The target is a bacterial toxin YdaT domain-containing protein from Methylophilaceae.

Target sequence: MRKNSQTLIAALRIAVNTWRRREGWSRESVAQQIADIYHQGSGPVVTGLKFDPPTHDIYQRAHVNADRIFRWLDDETKDTNLLPANVLPYLLAVLPDDLRVQVANALLEPAGLGVRVMALSSDHDLAHALQHVAREGGEAVAAMASLLDGTTPDELQAARQELTESAAAVEAALGIVEAKLVGAGS

Starting minibinder sequence: SEEEKIEAEIQAELDAIQKKVEEVKKKAPSMSKEERFKAVFQLFKELHDVAQKYKGKMTDEQMAMSDEMRQEAYDVDPAAGAAALKQYGQ

Structure prediction before any mutation:
């Protein structure tokens, strides 16, 4: 019996549909956004694929491109003409951060990998991150200290929780530092 | 539920627009060029307005119904469809 599984194409289709639902966009408007990102990123040179040229009015061109894109994302009714792999980065680039992460994780999860959105940095973000790391770190140290004179199940559960929260605080702070390094070293 | 009420509201609005699409399709051969353009452009405006009013709340089926109506309206008057896409830019 097949288990609850999701293909990369299905994940991307759901993400694109969620995105356009949030924005209130037609298929044609979504296709225009995707084509714009694709051309801005030199997609035709990189992939060898071109979206429909401006030989039609703007609606018909958008419609033709929408048909192509949404057919690429339909692995339920047809099993041919699926998304070329080299186009995938451009579809990821058009998505909002949360949906981009969702699709990237669907791609990477079978390989045992995952991603998260890098935090945007600011001086205020650093101060908040410092306070968060200090607070959660202190709670984790306290929980570990309580284990030194015995390990009851309740103490172990509390320590697991505090260590998990401390690790999350450190990962959030690392994300801020990494974002600042990208901005500084570019 | 609140989600079911909103879905029904959206469906009622889409059904009303669908009736207008069918009326325009029937009358189009007897319309002047100006009358046809105005009627079709209005259909695009109404579809745009529903999509904006209910951002994030339309089902996949409702979005597909709206897409189909846009194509049907475009087929009646391509110039009006192109103008609407340019004006609303979505």
């Amino acid at each position: 019996m097949r288990k609850n599984s999701q293909t990369l194409i299905a994940a991307l289709r759901i993400a694109v549909n969620t995105w356009r639902r949030r924005e209130g966009w037609s298929r044609e408007s979504v296709a225009q956004q995707i084509a714009d990102i694709y051309h801005q990123g030199s997609g035709p040179v990189v992939t060898g694929l071109k979206f429909d040229p401006p030989t039609h009015d703007i609606y018909q061109r958008a419609h033709v491109n929408a048909d192509r894109i949404f057919r690429w994302l339909d692995d339920e009714t047809k099993d041919t003409n699926l998304l070329p792999a080299n186009v995938l980065p451009y579809l990821l680039a058009v998505l909002p951060d949360d949906l981009r992460v969702q699709v990237a994780n669907a791609l990477l999860e079978p390989a045992g990998l995952g991603v998260r959105v890098m935090a945007l940095s600011s001086d205020h973000d650093l101060a908040h991150a410092l306070q968060h790391v200090a607070r959660e770190g202190g709670e984790a140290v306290a929980a570990m200290a309580s284990l030194l004179d015995g390990t009851t199940p309740d103490e172990l559960q509390a320590a697991r929780q505090e260590l998990t929260e401390s690790a999350a605080a450190v990962e959030a702070a690392l994300g801020i530092v990494e974002a600042k390094l990208v901005g500084a070293g570019s | 539920s609140e989600e079911e009420k909103i879905e029904a509201e959206i469906q009622a609005e889409l059904d009303a627009i669908q009736k207008k699409v069918e009326e325009v399709k029937k009358k189009a051969p007897s319309m002047s060029k100006e009358e046809r353009f105005k009627a079709v452009f209005q259909l695009f405006k109404e579809l745009h307005d529903v999509a904006q009013k209910y951002k994030g709340k339309m089902t996949d089926e409702q979005m597909a119904m709206s897409d189909e109506m846009r194509q049907e309206a475009y087929d009646v008057d391509p110039a009006a469809g192109a103008a609407a896409l340019k004006q609303y830019g979505q």

Every structure and every effect on binding described here comes from computation, not from experiment.

## Round 1: Gln71

What happens with aspartate in place of Gln71, in the binder's third helix? Predicted binding is improved. Glutamine hydrogen-bonds to the target's His63, while aspartate bonds to the target's Tyr59. The shorter side chain may be better placed to accept that bond, even though it brings a negative charge near the target's Glu28. Asp71 enters the working design.

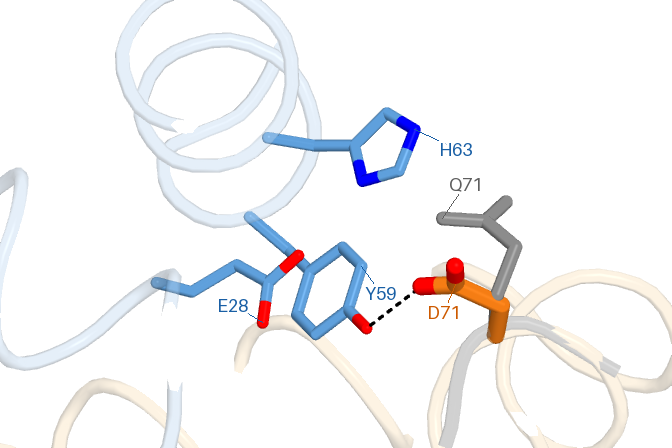
Aspartate (orange) in place of Gln71 (gray), with the target's Glu28, Tyr59 and His63 in blue. Dashes in these pictures mark polar contacts in a single prediction; a bond that most other predictions lack is treated as absent in the text.

## Round 2: Leu85

How does the binder fare with phenylalanine in place of Leu85, in its fourth helix? The replacement improves predicted binding. Leucine rests against the target's Ile58 and Tyr59. Phenylalanine keeps those contacts and also reaches Glu28, Ser29 and Ala62, so its broad ring probably covers this patch more fully. The binder's Met63 loses touch with the target's Arg21, but Phe85 is carried forward.

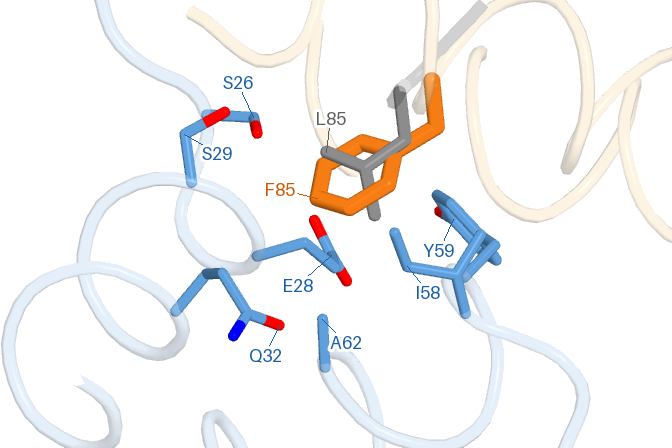
Phenylalanine in place of Leu85, with target residues including Glu28, Ser29, Ile58, Tyr59 and Ala62.

## Round 3: Asp71

What about asparagine in place of the binder's Asp71? Predicted binding is essentially unchanged. In the working design, aspartate now hydrogen-bonds to both Tyr59 and His63 of the target, and asparagine does the same without a charge near Glu28. Since both outdo the longer glutamine, reach seems to matter more than charge. Asp71 stays.

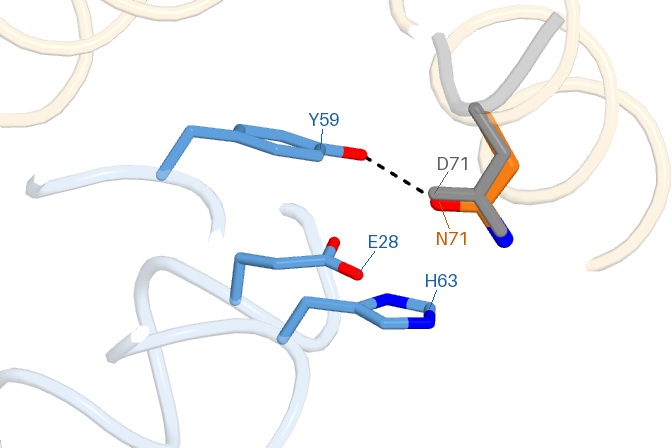
Asparagine in place of Asp71, beside the target's Glu28, Tyr59 and His63.

## Round 4: Tyr74

Further along the binder's third helix, what does valine do in place of Tyr74? It reduces predicted binding. Tyrosine lies against the target's Asp57 and Tyr59 and hydrogen-bonds to Asp57. Valine, short and nonpolar, retains only Tyr59. The binder's Phe44 also loses that residue, although Met63 regains the target's Arg21. Both the ring and its hydroxyl probably contribute, and Tyr74 is kept.

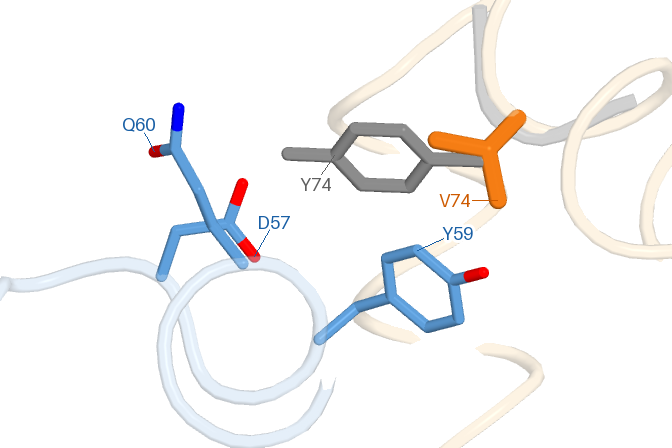
Valine in place of Tyr74, with the target's Asp57, Tyr59 and Gln60.

## Round 5: Ala64

Does glutamate in place of Ala64, in the same binder helix, make a difference? Predicted binding stays about level. Alanine only grazes the target's Arg20, and so does glutamate: opposite charges could pair, but no salt bridge forms. The binder's Met63 picks up the target's Gly24 to no evident effect. Ala64 remains.

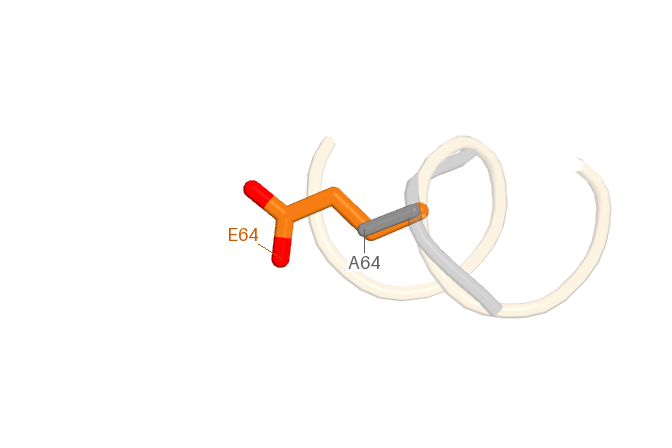
Glutamate in place of Ala64, with no target residue near enough to be drawn.

## Round 6: Gly89

In the binder's tail, what follows from asparagine in place of Gly89? There is no real change in predicted binding. Glycine brushes the target's Ser29, whereas asparagine hydrogen-bonds to it through the backbone, and the binder's Met63 again meets the target's Gly24. A bond in a presumably mobile tail may be worth little. The working design keeps glycine.

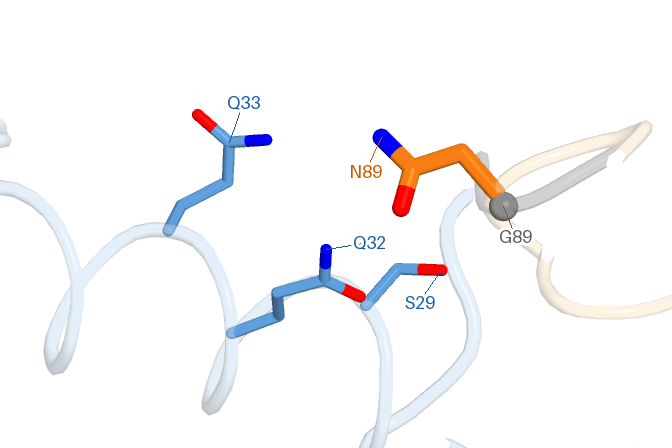
Asparagine in place of Gly89, near the target's Ser29, Gln32 and Gln33.

## Round 7: Phe85

How does isoleucine do in place of the binder's Phe85? Predicted binding is greatly reduced. Of the ring's target partners, only Glu28 remains, while Ser29, Ile58, Tyr59 and Ala62 are lost. New contacts from the binder's Met63 to the target's Asn17 and Arg21 do not compensate.

Leucine, with the same atoms as isoleucine, does reach Ile58 and Tyr59. Shape therefore seems to count alongside greasiness, with a branch next to the backbone fitting poorly. Phe85 stays.

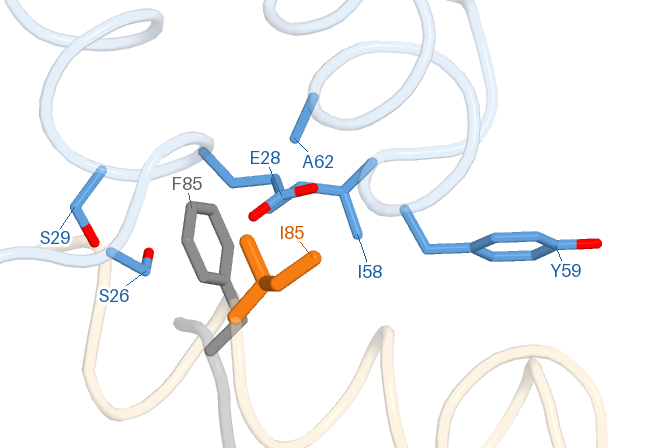
Isoleucine in place of Phe85, with target residues including Glu28, Ser29, Ile58, Tyr59 and Ala62.

## Round 8: Gly89

And serine in place of Gly89, back in the binder's tail? Predicted binding is much as before. Like glycine, serine only skims the target's Ser29, and its hydroxyl finds no lasting partner there. Neither polar replacement offers an advantage, so glycine remains.

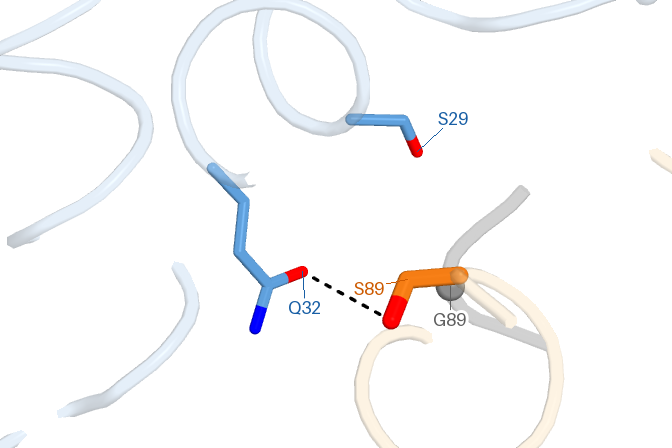
Serine in place of Gly89, near the target's Ser29 and Gln32.

## Round 9: Gln90

What comes of arginine in place of Gln90, the binder's last residue? This leaves predicted binding about the same. Glutamine hydrogen-bonds to the target's Trp25. Arginine instead leans on Trp25 and makes a backbone hydrogen bond to Ser29, while the binder's Met63 touches the target's Gly24. The exchange appears to be an even one, and Gln90 is retained.

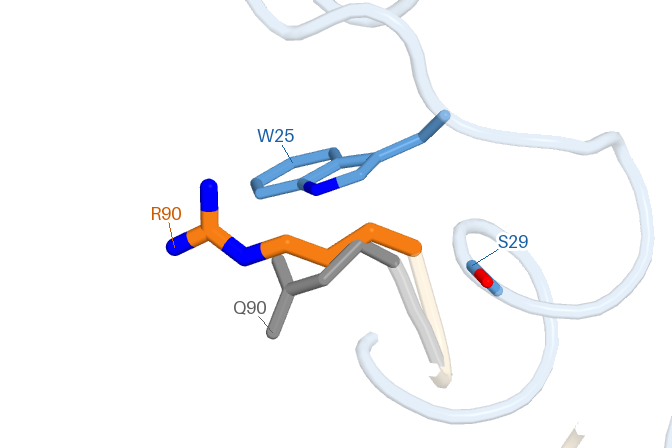
Arginine in place of Gln90, with the target's Trp25 and Ser29.

## Round 10: Gln90

Is the answer different with histidine in place of the binder's Gln90? No, predicted binding holds steady. Glutamine's bond to the target's Trp25 gives way to backbone hydrogen bonds with Trp25 and Ser29, and the binder's Arg70 comes near the similarly charged Arg20 of the target. Backbone bonds need no particular side chain, which may help explain this position's tolerance. Gln90 stays.

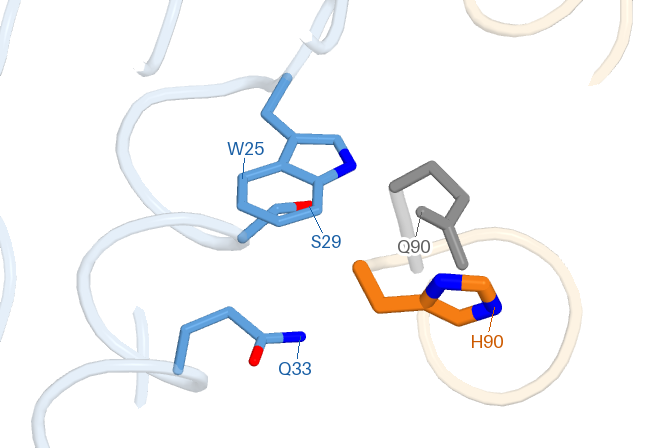
Histidine in place of Gln90, with the target's Trp25, Ser29 and Gln33.

## Round 11: Ala82

What is the effect of isoleucine in place of Ala82, in the binder's fourth helix? Predicted binding hardly moves. Alanine sits at the fringe of the target's Asp57, Ile58 and Tyr59, and isoleucine presses against Asp57. The binder's Lys86 and Met63 gain the target's Ile58 and Arg21 respectively, but Phe85 loses the target's Ser29. Gains and losses may cancel, and Ala82 is kept.

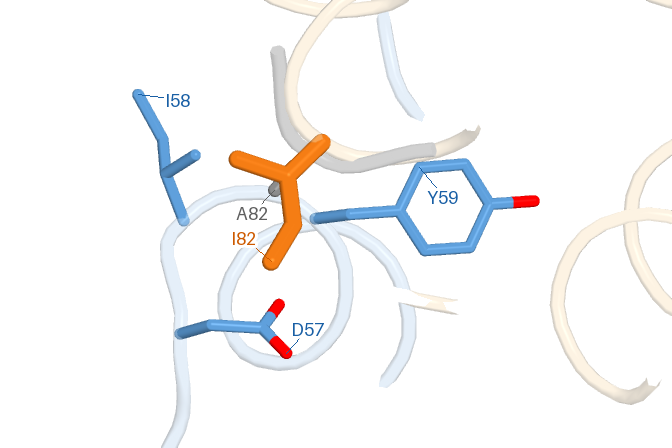
Isoleucine in place of Ala82, with the target's Asp57, Ile58 and Tyr59.

## Round 12: Gln52

In the binder's second helix, what happens with asparagine in place of Gln52? Predicted binding is effectively unchanged. Glutamine hydrogen-bonds to the backbone of the target's Glu23, while the shorter asparagine makes no lasting contact with the target. The bond seems dispensable, perhaps because water can serve in its stead. Gln52 remains.

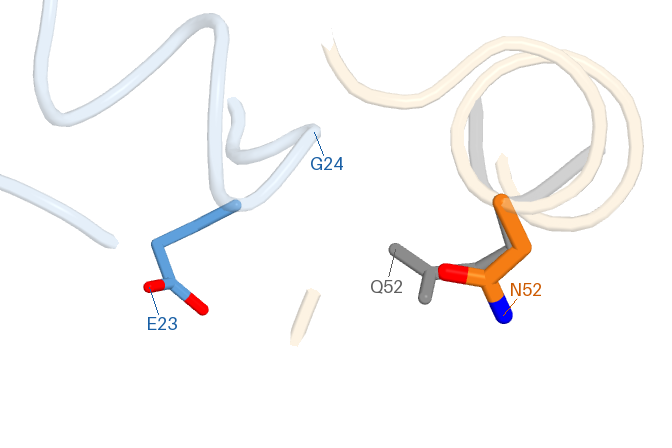
Asparagine in place of Gln52, near the target's Glu23 and Gly24.

## Round 13: Gln52

What if the side chain goes altogether, with glycine in place of the binder's Gln52? Again, predicted binding is about the same. The bond to the target's Glu23 disappears, and the binder's Met63 gains the target's Gly24. Together with asparagine, this suggests that a modelled hydrogen bond can contribute very little. The working design is left as it is.

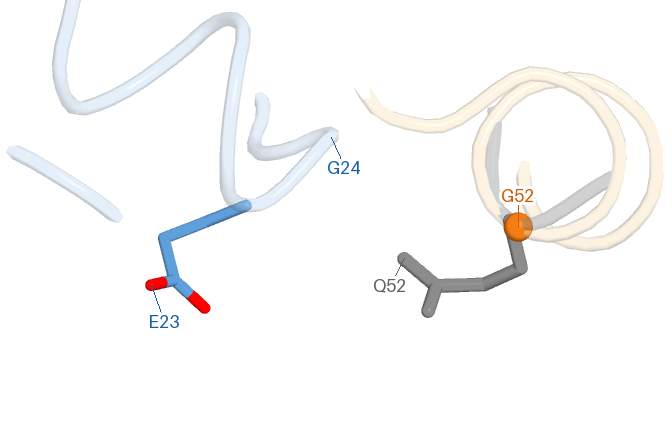
Glycine in place of Gln52, near the target's Glu23 and Gly24.

## Round 14: Asp67

How does serine fare in place of Asp67, in the binder's third helix? Predicted binding is reduced. Aspartate, despite lying near the target's Glu28, forms a salt bridge with Arg20, rests against Arg27 and hydrogen-bonds to that residue's backbone. Serine, shorter and neutral, merely brushes Ser26 and Glu28.

The binder's Ala51 and Arg70 also lose the target's Gly24 and Ser26. Gains elsewhere, including a salt bridge from the binder's Lys55 to the target's Glu23, do not make up the difference. Aspartate probably anchors this region, and it stays.

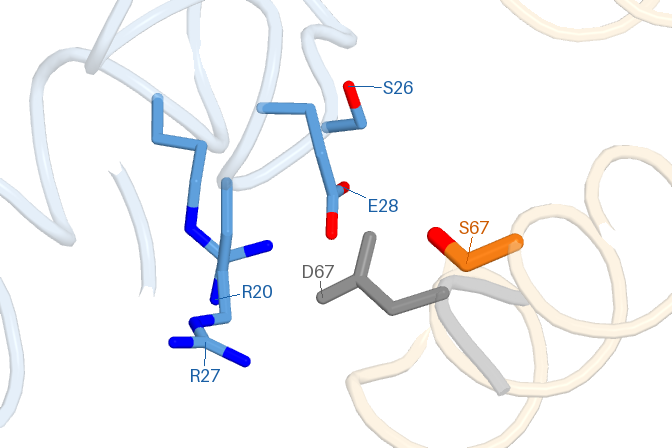
Serine in place of Asp67, with the target's Arg20, Ser26, Arg27 and Glu28.

## Round 15: Ala51

What does glycine do in place of Ala51, in the binder's second helix? Here predicted binding is improved. Alanine's methyl group sits against the target's Gly24, which glycine scarcely reaches. The binder's Met63 regains the target's Arg21, and its Arg70 moves near the target's Arg20. These contacts do not clearly explain the gain, though removing the methyl may let the surfaces settle together. Gly51 joins the working design.

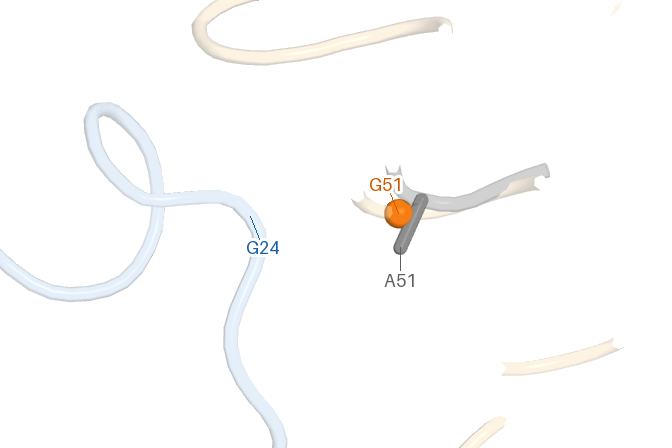
Glycine in place of Ala51, beside the target's Gly24.

## Round 16: Lys25

Does arginine in place of Lys25, in the binder's first helix, change anything? Predicted binding shows no appreciable shift. Neither side chain stays in touch with the target, and the positive charge is preserved, so the interface presumably sees little difference. Lys25 is kept.

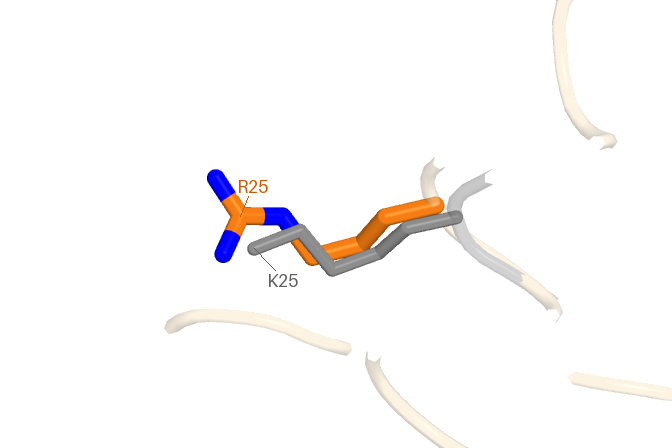
Arginine in place of Lys25, with no target residue near enough to be drawn.

## Round 17: Lys26

Next door on the binder, what about alanine in place of Lys26? The replacement leaves predicted binding virtually unchanged. Neither residue engages the target, which probably explains why losing a charge matters so little here. Lys26 stays.

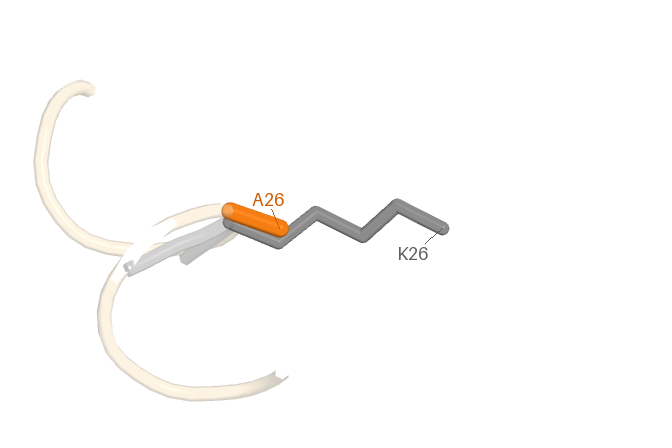
Alanine in place of Lys26, with no target residue near enough to be drawn.

## What the target wants from a binder

The best design has glycine in place of Ala51, aspartate in place of Gln71 and phenylalanine in place of Leu85. Its predicted binding is greatly improved over the start, and its interface is modelled with confidence.

Final sequence: SEEEKIEAEIQAELDAIQKKVEEVKKKAPSMSKEERFKAVFQLFKELHDVGQKYKGKMTDEQMAMSDEMRDEAYDVDPAAGAAAFKQYGQ

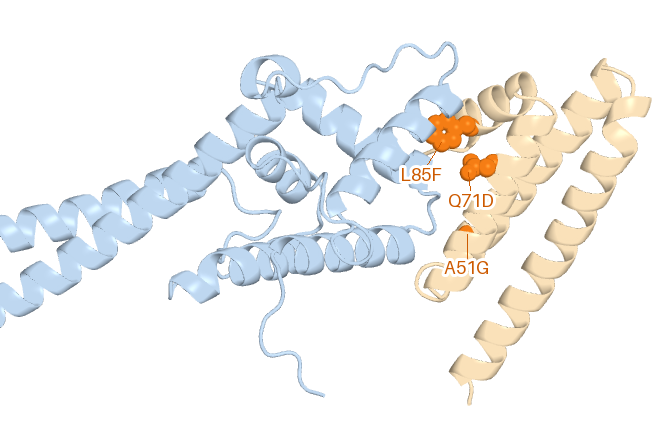
The final complex, with the target in pale blue, the binder in pale orange and the side chains that differ from the start as orange spheres.

The predictions favor aromatic side chains around the target's Tyr59: phenylalanine at binder position 85, spanning the patch from Glu28 to Ala62, and tyrosine at 74, bonding to Asp57. They favor aspartate at binder position 67, facing the target's Arg20 and Arg27, and a short hydrogen-bonding residue at 71, either aspartate or asparagine, for the target's Tyr59 and His63. At binder position 51, opposite the target's Gly24, they prefer glycine to alanine.

The modelled interface also uses the binder's Phe44 against the target's Tyr59, and the binder's Gly56, Met58, Asp60 and Met63 around the target's Arg21, though no round tests these positions. Binder positions 25, 26, 52, 64, 82, 89 and 90 tolerate the replacements tried without gaining from them. What the predictions argue against is trading the ring at 74 or 85 for a smaller side chain branched next to the backbone, or giving up the aspartate that pairs with the target's Arg20.